The nanobody covered a mostly helical surface of 2-oxo-4-hydroxy-4-carboxy-5-ureidoimidazoline decarboxylase from Pseudomonadota. An alanine-rich patch lay toward one side, an acidic stretch toward the other, and an arginine between them. All structures here were computed, and every outcome reflects a prediction about the interface, not a measurement of affinity.

Target sequence: MDLPTLNGLDRAEFIDVLGGVFEHAPWVAEAAWTARPFASVDALHEAMLGAVRAAPEERQMALLRGHPELAGQEAQEGVLTAESTGEQNRLGFTRLSRDEFDLMQRINAAYREKFDMPCIVALRLHPTRQSVQAEMQRRLALTRDEEIDNNLDQVGHITRGRLDQILAG

Starting nanobody: EVQLVESGGGLVQPGGSLRLSCAASGGTSSTYVMGWFRQAPGKEREFVAAIDRLFSITAYADSVKGRFTISADNSKNTAYLQMNSLKPEDTAVYYCAKKRGYRFRDWGQGTLVTVSS

This is the structural model for those sequences.
Amino acid sequence: MDLPTLNGLDRAEFIDVLGGVFEHAPWVAEAAWTARPFASVDALHEAMLGAVRAAPEERQMALLRGHPELAGQEAQEGVLTAESTGEQNRLGFTRLSRDEFDLMQRINAAYREKFDMPCIVALRLHPTRQSVQAEMQRRLALTRDEEIDNNLDQVGHITRGRLDQILAG
Amino acid sequence: EVQLVESGGGLVQPGGSLRLSCAASGGTSSTYVMGWFRQAPGKEREFVAAIDRLFSITAYADSVKGRFTISADNSKNTAYLQMNSLKPEDTAVYYCAKKRGYRFRDWGQGTLVTVSS
Repeated sequence: MDLPTLNGLDRAEFIDVLGGVFEHAPWVAEAAWTARPFASVDALHEAMLGAVRAAPEERQMALLRGHPELAGQEAQEGVLTAESTGEQNRLGFTRLSRDEFDLMQRINAAYREKFDMPCIVALRLHPTRQSVQAEMQRRLALTRDEEIDNNLDQVGHITRGRLDQILAG
Repeated sequence: EVQLVESGGGLVQPGGSLRLSCAASGGTSSTYVMGWFRQAPGKEREFVAAIDRLFSITAYADSVKGRFTISADNSKNTAYLQMNSLKPEDTAVYYCAKKRGYRFRDWGQGTLVTVSS
């Protein structure tokens, strides 16, 4: 879909196309619709991030808590969206050895215990699985306020990639 | 280094209106989100409204939705809160806040709004 076509959609169609860009948070697309028309994909994405930035903390936390865990139960059971599955497959997170899977479960559990949200990492920004694991372990040492910012920033990278795919074709 | 200065508070009767202003100065001007919080005596500070000034995208607490309107004048680096149909429950010190990243990190000193008959 191209940008002129997107700008011409009615509200229901717009939300239908973009409502899944943010995991389980169609309200982001609903809020961004008010900033139509968009001059670029950058402008569209920044409007969506503007909705997230303007949202109260409880909505931001709901968005974060609804995001799938890296190498989590959903990934091993094949329940992820195509975008989530493809990102994790490239780095091998959907086919871990038992020892690696156990390590990832310990990291995910420690992060969720400390911060009450999943550790979100934009996988396409990482060349290796080890780079991702190192980031997650480093972030375990940070504060809750820092990690809310880091997680939302990662969501920004993930959602931009999804927008680029929607508007590429 | 960022300063936020609230104004426009005062005493008003139930059903009345007030307009709060928050002028921002200092620091590097890369923030897009300004907002308002309030704190009644003996209660925790609560979110009221926020605006992303780049796209004029707003969010409101359920308790004020339909009665309060947040806006911004980017040329003056100022946010406004138009408060209509005020109730005694709206009595609080109102704080202007500005985000860095996704979190409110800069705060004003507050302006008192009292709604009583």

Residues are numbered sequentially along each chain, without an antibody numbering scheme. Each round mutated the nanobody's parent sequence, meaning the best design up to that point.

## Round 1: F55Y

F55Y scored below the parent sequence. In CDR2, F55 had packed against target residues A35, A43, E46 and A47, whereas the tyrosine variant could not be placed with confidence. The added hydroxyl may have been a poor match for a patch made largely of methyl groups.

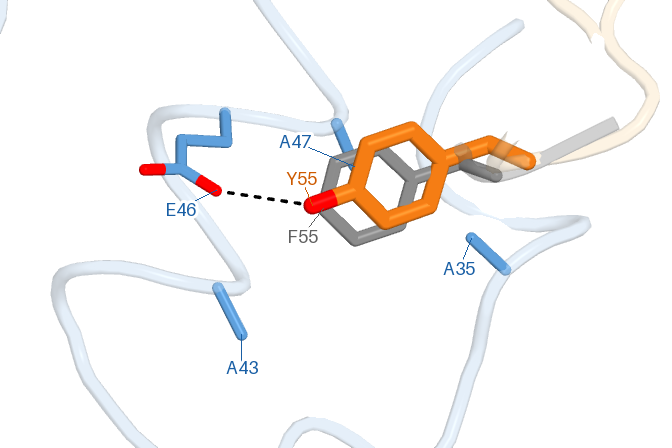
F55Y beside target A35, A43, E46 and A47, with the old side chain gray, the new one orange and the target residues blue. In every panel, a dashed line is a polar contact in that particular model; the discussion ignores those that don't recur across predictions.

## Round 2: Y102Q

Y102Q also scored below the parent. This CDR3 tyrosine had rested on target V52, R53 and L152, with a backbone hydrogen bond to D149. Glutamine left the binding geometry uncertain, perhaps because it lacked a broad ring to cover those side chains.

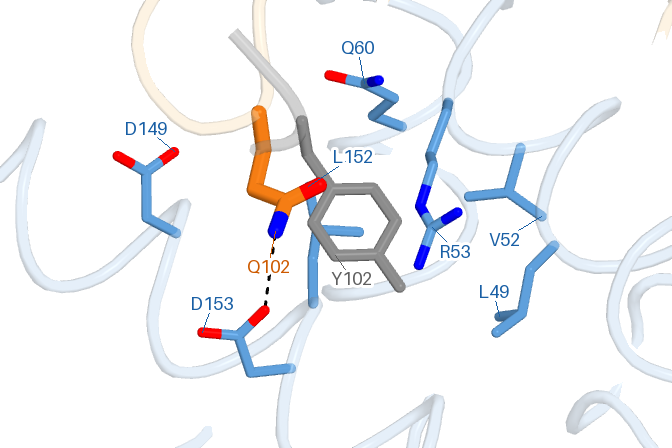
Y102Q among target L49, V52, R53, Q60, D149, L152 and D153.

## Round 3: I57D and R103I

Together, I57D and R103I scored below the parent. I57 in CDR2 had touched target A47 and A51, while R103 in CDR3 had formed salt bridges with target E57 and D145 and packed on I148. No reliable complex emerged. Placing a charge against alanines or removing one from beside acids could each have been responsible.

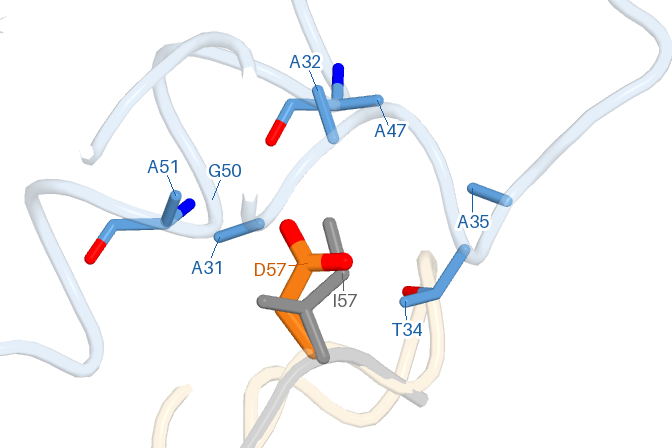
I57D, laid onto the earlier design's pose, near target A35, A47 and A51.

## Round 4: A50G

With A50G, the score fell below the parent's. The methyl group of this CDR2 alanine had met target A54, and without it the placement became uncertain. Glycine may have left a gap or loosened the nanobody's backbone.

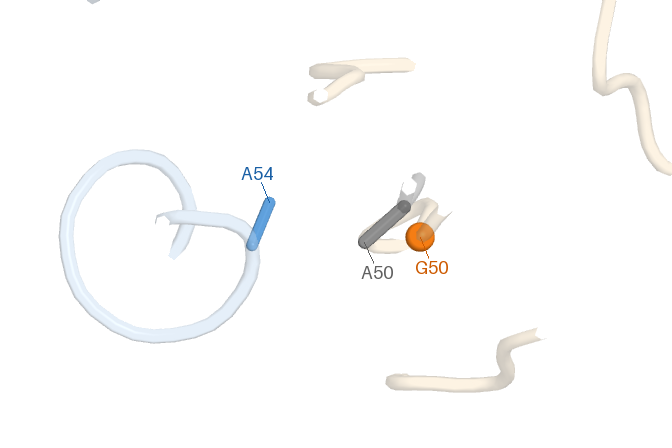
A50G opposite target A54.

## Round 5: F55K

The F55K variant scored below the parent and had no dependable docking arrangement. Lysine might in principle have paired with target E46, but its flexible, charged chain was probably a poor substitute for a ring lying on three alanines.

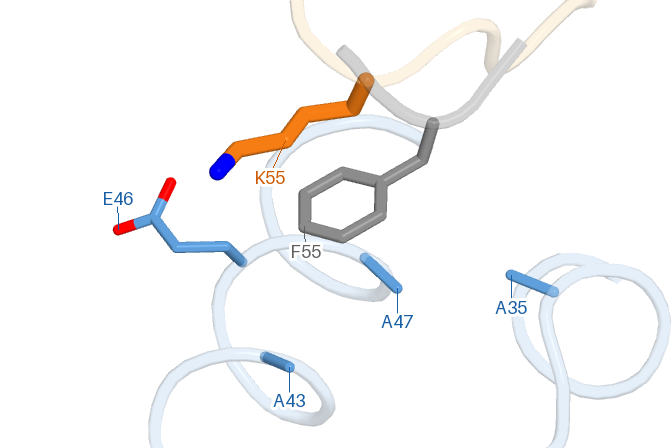
F55K with target A35, A43, E46 and A47.

## Round 6: D52L

D52L came in below the parent. D52 in CDR2 had packed against target G50 and formed a salt bridge with target R53. Leucine could not supply that charge, but the modelled complex was too uncertain to show whether this was the cause.

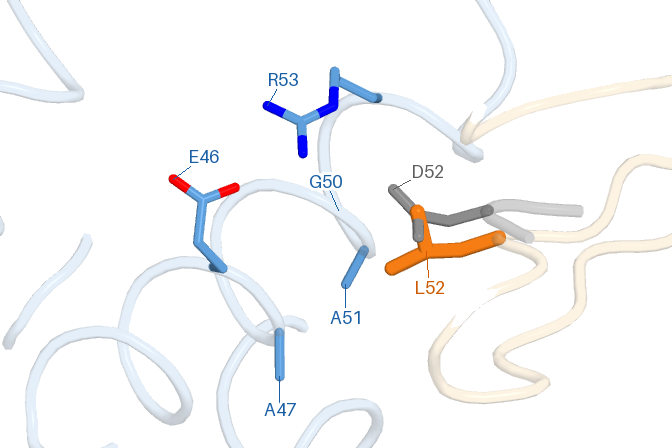
D52L near target E46, A47, G50, A51 and R53.

## Round 7: T31R and Y102W

The combination of T31R and Y102W scored far above the parent and became the new parent sequence. In CDR1, T31 had made no steady contact, whereas R31 formed a salt bridge with target E46. W102 retained the tyrosine's packing on target V52, R53 and L152 and extended it to L49 and D149. It also hydrogen-bonded to D153, and its backbone now bonded to Q60 instead of D149.

Tryptophan offers a wider nonpolar face along with a ring NH, which plausibly suited this hydrophobic site with its acidic rim. Neither mutation was tested alone, however, so the credit could not be divided. The gain came despite the loss of the bridge between nanobody D52 and target R53. Nanobody R103 also lost its packing on target I148 and its proximity to the like-charged R144.

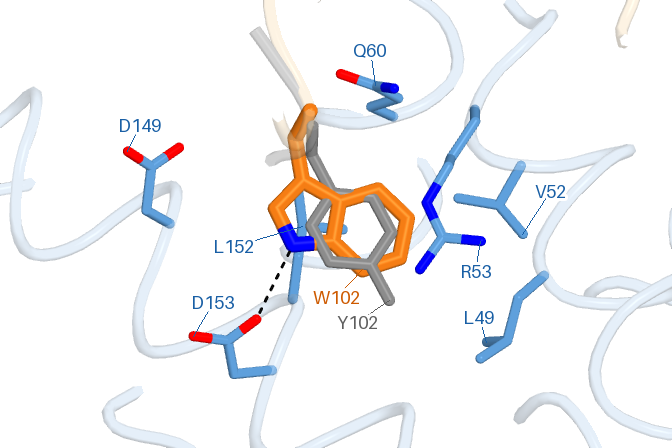
Y102W among target L49, V52, R53, Q60, D149, L152 and D153.

## Round 8: R31N and L54G

R31N with L54G scored below the new parent. Neutral N31 gave up the salt bridge to target E46, while CDR2 position 54 had no steady contact as either leucine or glycine. The missing bridge was the visible change, although a more flexible loop could also have contributed.

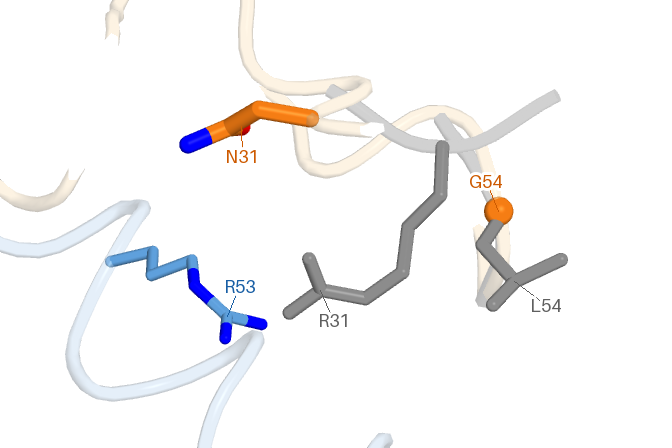
R31N and L54G, with the old binder laid onto the new pose and target R53 drawn.

## Round 9: R103M

R103M dropped the score far below the parent's. In this parent, R103 packed on target D145 and formed salt bridges with D145 and D149. Methionine only grazed these residues and nearby E57 and I148, suggesting that length without charge was not enough.

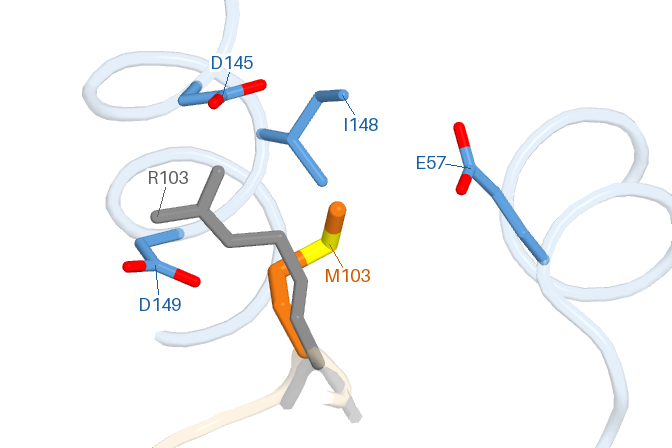
R103M near target E57, D145, I148 and D149.

## Round 10: R103I

On its own, R103I scored below the parent. Isoleucine kept the packing on target D145 but lost both salt bridges. Nanobody W102 gained a backbone hydrogen bond to target D149, which may have made up part of the loss.

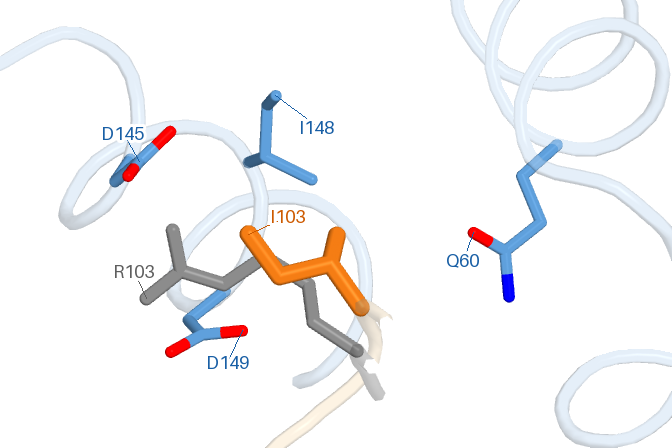
R103I near target Q60, D145, I148 and D149.

## Round 11: F55Y

Repeated in the current parent, F55Y scored far below it. Tyrosine still touched target E46 and A47 but lost A35 and A43, although nanobody R103 regained packing on target I148. The hydroxyl probably kept the ring from settling across the whole alanine patch.

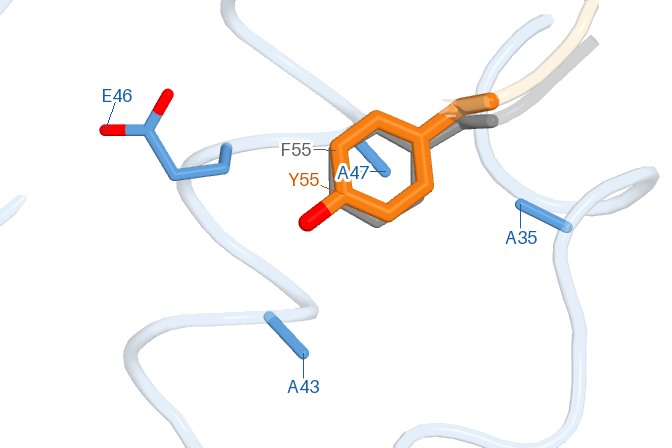
F55Y beside target A35, A43, E46 and A47.

## Round 12: F55M and W102V

Pairing F55M with W102V gave a score far below the parent's. The nanobody lost one ring from the alanine patch and another from the site around target V52 and L152, and no credible placement was found. Both replacements were hydrophobic, so size and shape probably mattered, though their separate effects were unknown.

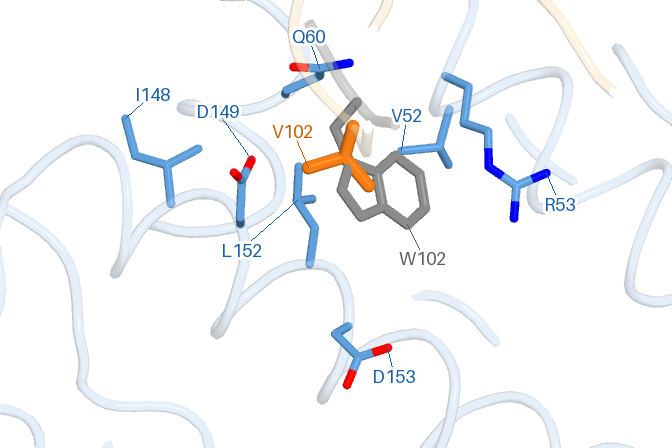
W102V among target V52, R53, Q60, I148, D149, L152 and D153.

## Round 13: D52E and F55I

The D52E and F55I variant scored below the parent. E52 preserved the negative charge and the contact with target G50, but I55 reached only target A47. A short, branched side chain seemed unable to span the patch as phenylalanine had, although a cost from the longer acid could not be excluded.

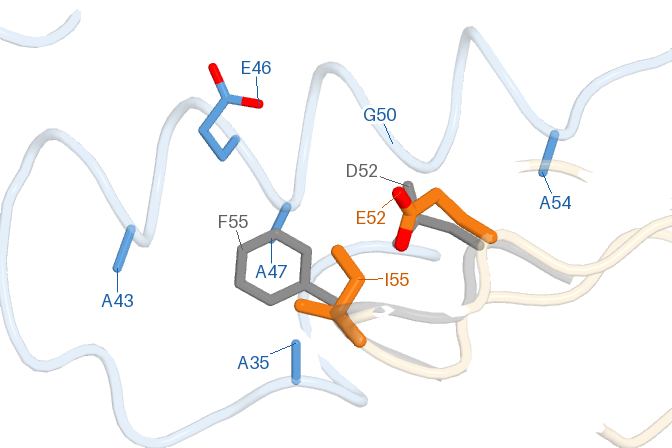
F55I and D52E near target A35, A43, E46, A47, G50 and A54.

## Round 14: D52L

This time D52L scored far below the parent. Leucine packed on target G50 just as aspartate had, while nanobody A50 lost its contact with target A54. This parent had no D52 salt bridge to lose, so the contacts did not fully explain the drop. Aspartate may have helped to shape CDR2.

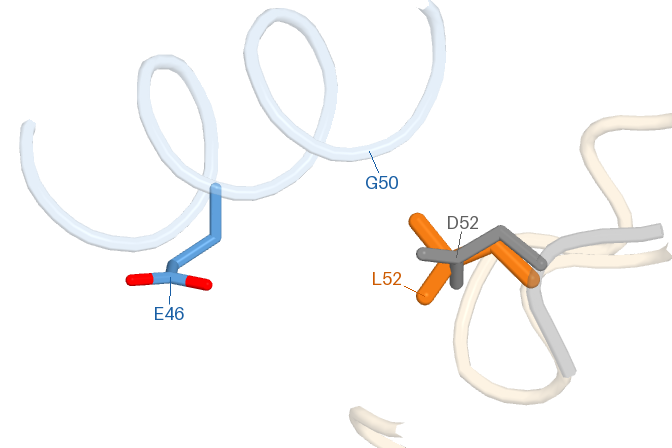
D52L beside target E46 and G50.

## Round 15: I57L

I57L, a swap between isomers, scored below the parent. I57 had covered target A31, A35, A47 and A51. Leucine kept the last two and added G50, but lost A31 and A35, and nanobody A59 parted from target A54. The position of the side chain's branch apparently mattered on this surface.

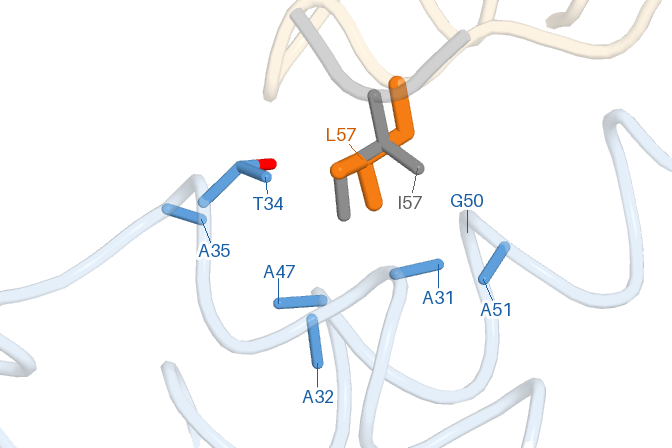
I57L near target A31, A35, A47, G50 and A51.

## Round 16: R103N

R103N produced a score far below the parent's. Asparagine made a hydrogen bond to target D149 in place of arginine's salt bridges to D145 and D149. Taken with methionine and isoleucine, this suggested that the site favored a long, positively charged side chain.

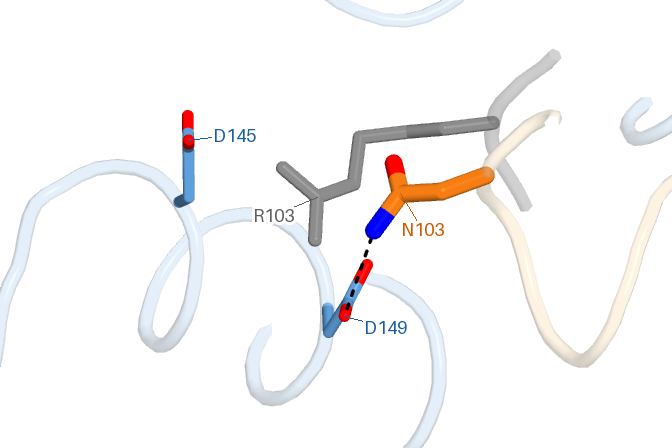
R103N with target D145 and D149.

## Round 17: Y32D

Y32D scored above the parent and was carried forward. Neither tyrosine nor aspartate at this CDR1 position made steady contact with the target, so direct contacts did not explain the gain. An effect on loop shape or overall charge was possible.

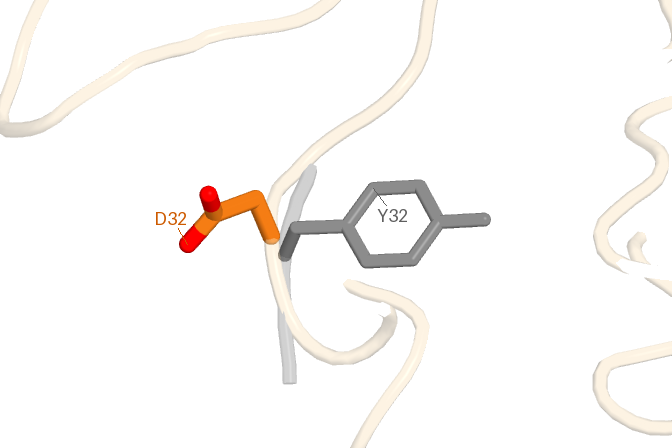
Y32D, with no target residue close enough to be drawn.

## Round 18: K99V

K99V raised the score above that of the parent carrying D32, and it was kept. In CDR3, K99 had packed on target R53 and hydrogen-bonded to the backbone of target R53 and A55. Valine retained only the packing. However, the backbone of nanobody G101 gained a hydrogen bond to target R53, W102 gained packing on D153, and R103 on I148, while nanobody A59 lost target A54. A smaller, uncharged residue beside the target's arginine may have let CDR3 settle more closely.

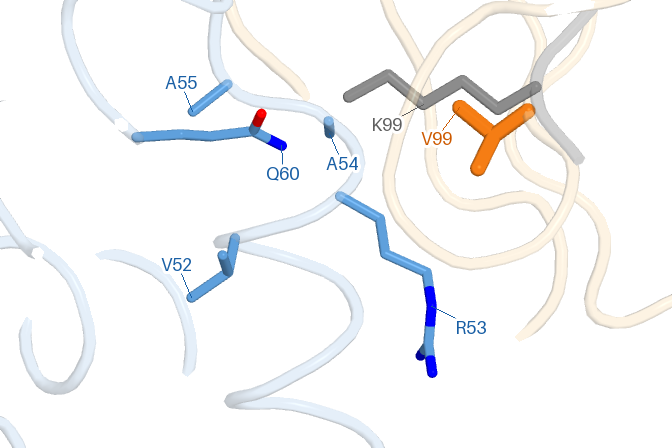
K99V near target V52, R53, A54, A55 and Q60.

## What the target favored

The best design carried T31R, Y32D, K99V and Y102W. It scored far above the starting nanobody, and its interface was predicted with confidence.

Final nanobody: EVQLVESGGGLVQPGGSLRLSCAASGGTSSRDVMGWFRQAPGKEREFVAAIDRLFSITAYADSVKGRFTISADNSKNTAYLQMNSLKPEDTAVYYCAKVRGWRFRDWGQGTLVTVSS

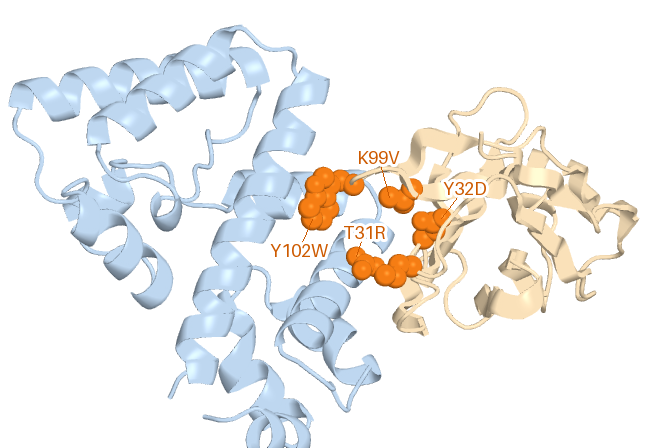
The final complex, with the target pale blue, the nanobody pale orange and the side chains that differ from the start as orange spheres.

The predictions favored closely fitting nonpolar side chains on the target's alanines: nanobody F55 across A35, A43 and A47, I57 across A31, A35, A47 and A51, and A50 against A54. They also favored a large aromatic residue at nanobody position 102, where tryptophan covered target L49, V52, R53 and L152 and hydrogen-bonded to D153.

Positive charge suited the target's acids. Nanobody R103 paired with D145 and D149, as did the untested R105, while R31 paired with E46, though its benefit was never isolated. Valine was preferred to lysine at nanobody position 99, beside target R53, and aspartate was favored at positions 32 and 52 for reasons the contacts left unclear.

The changes to avoid, by these predictions, were a hydroxyl or charge at nanobody position 55, loss of the ring at 102, a neutral residue at 103, glycine at 50, and leucine at 52 or 57.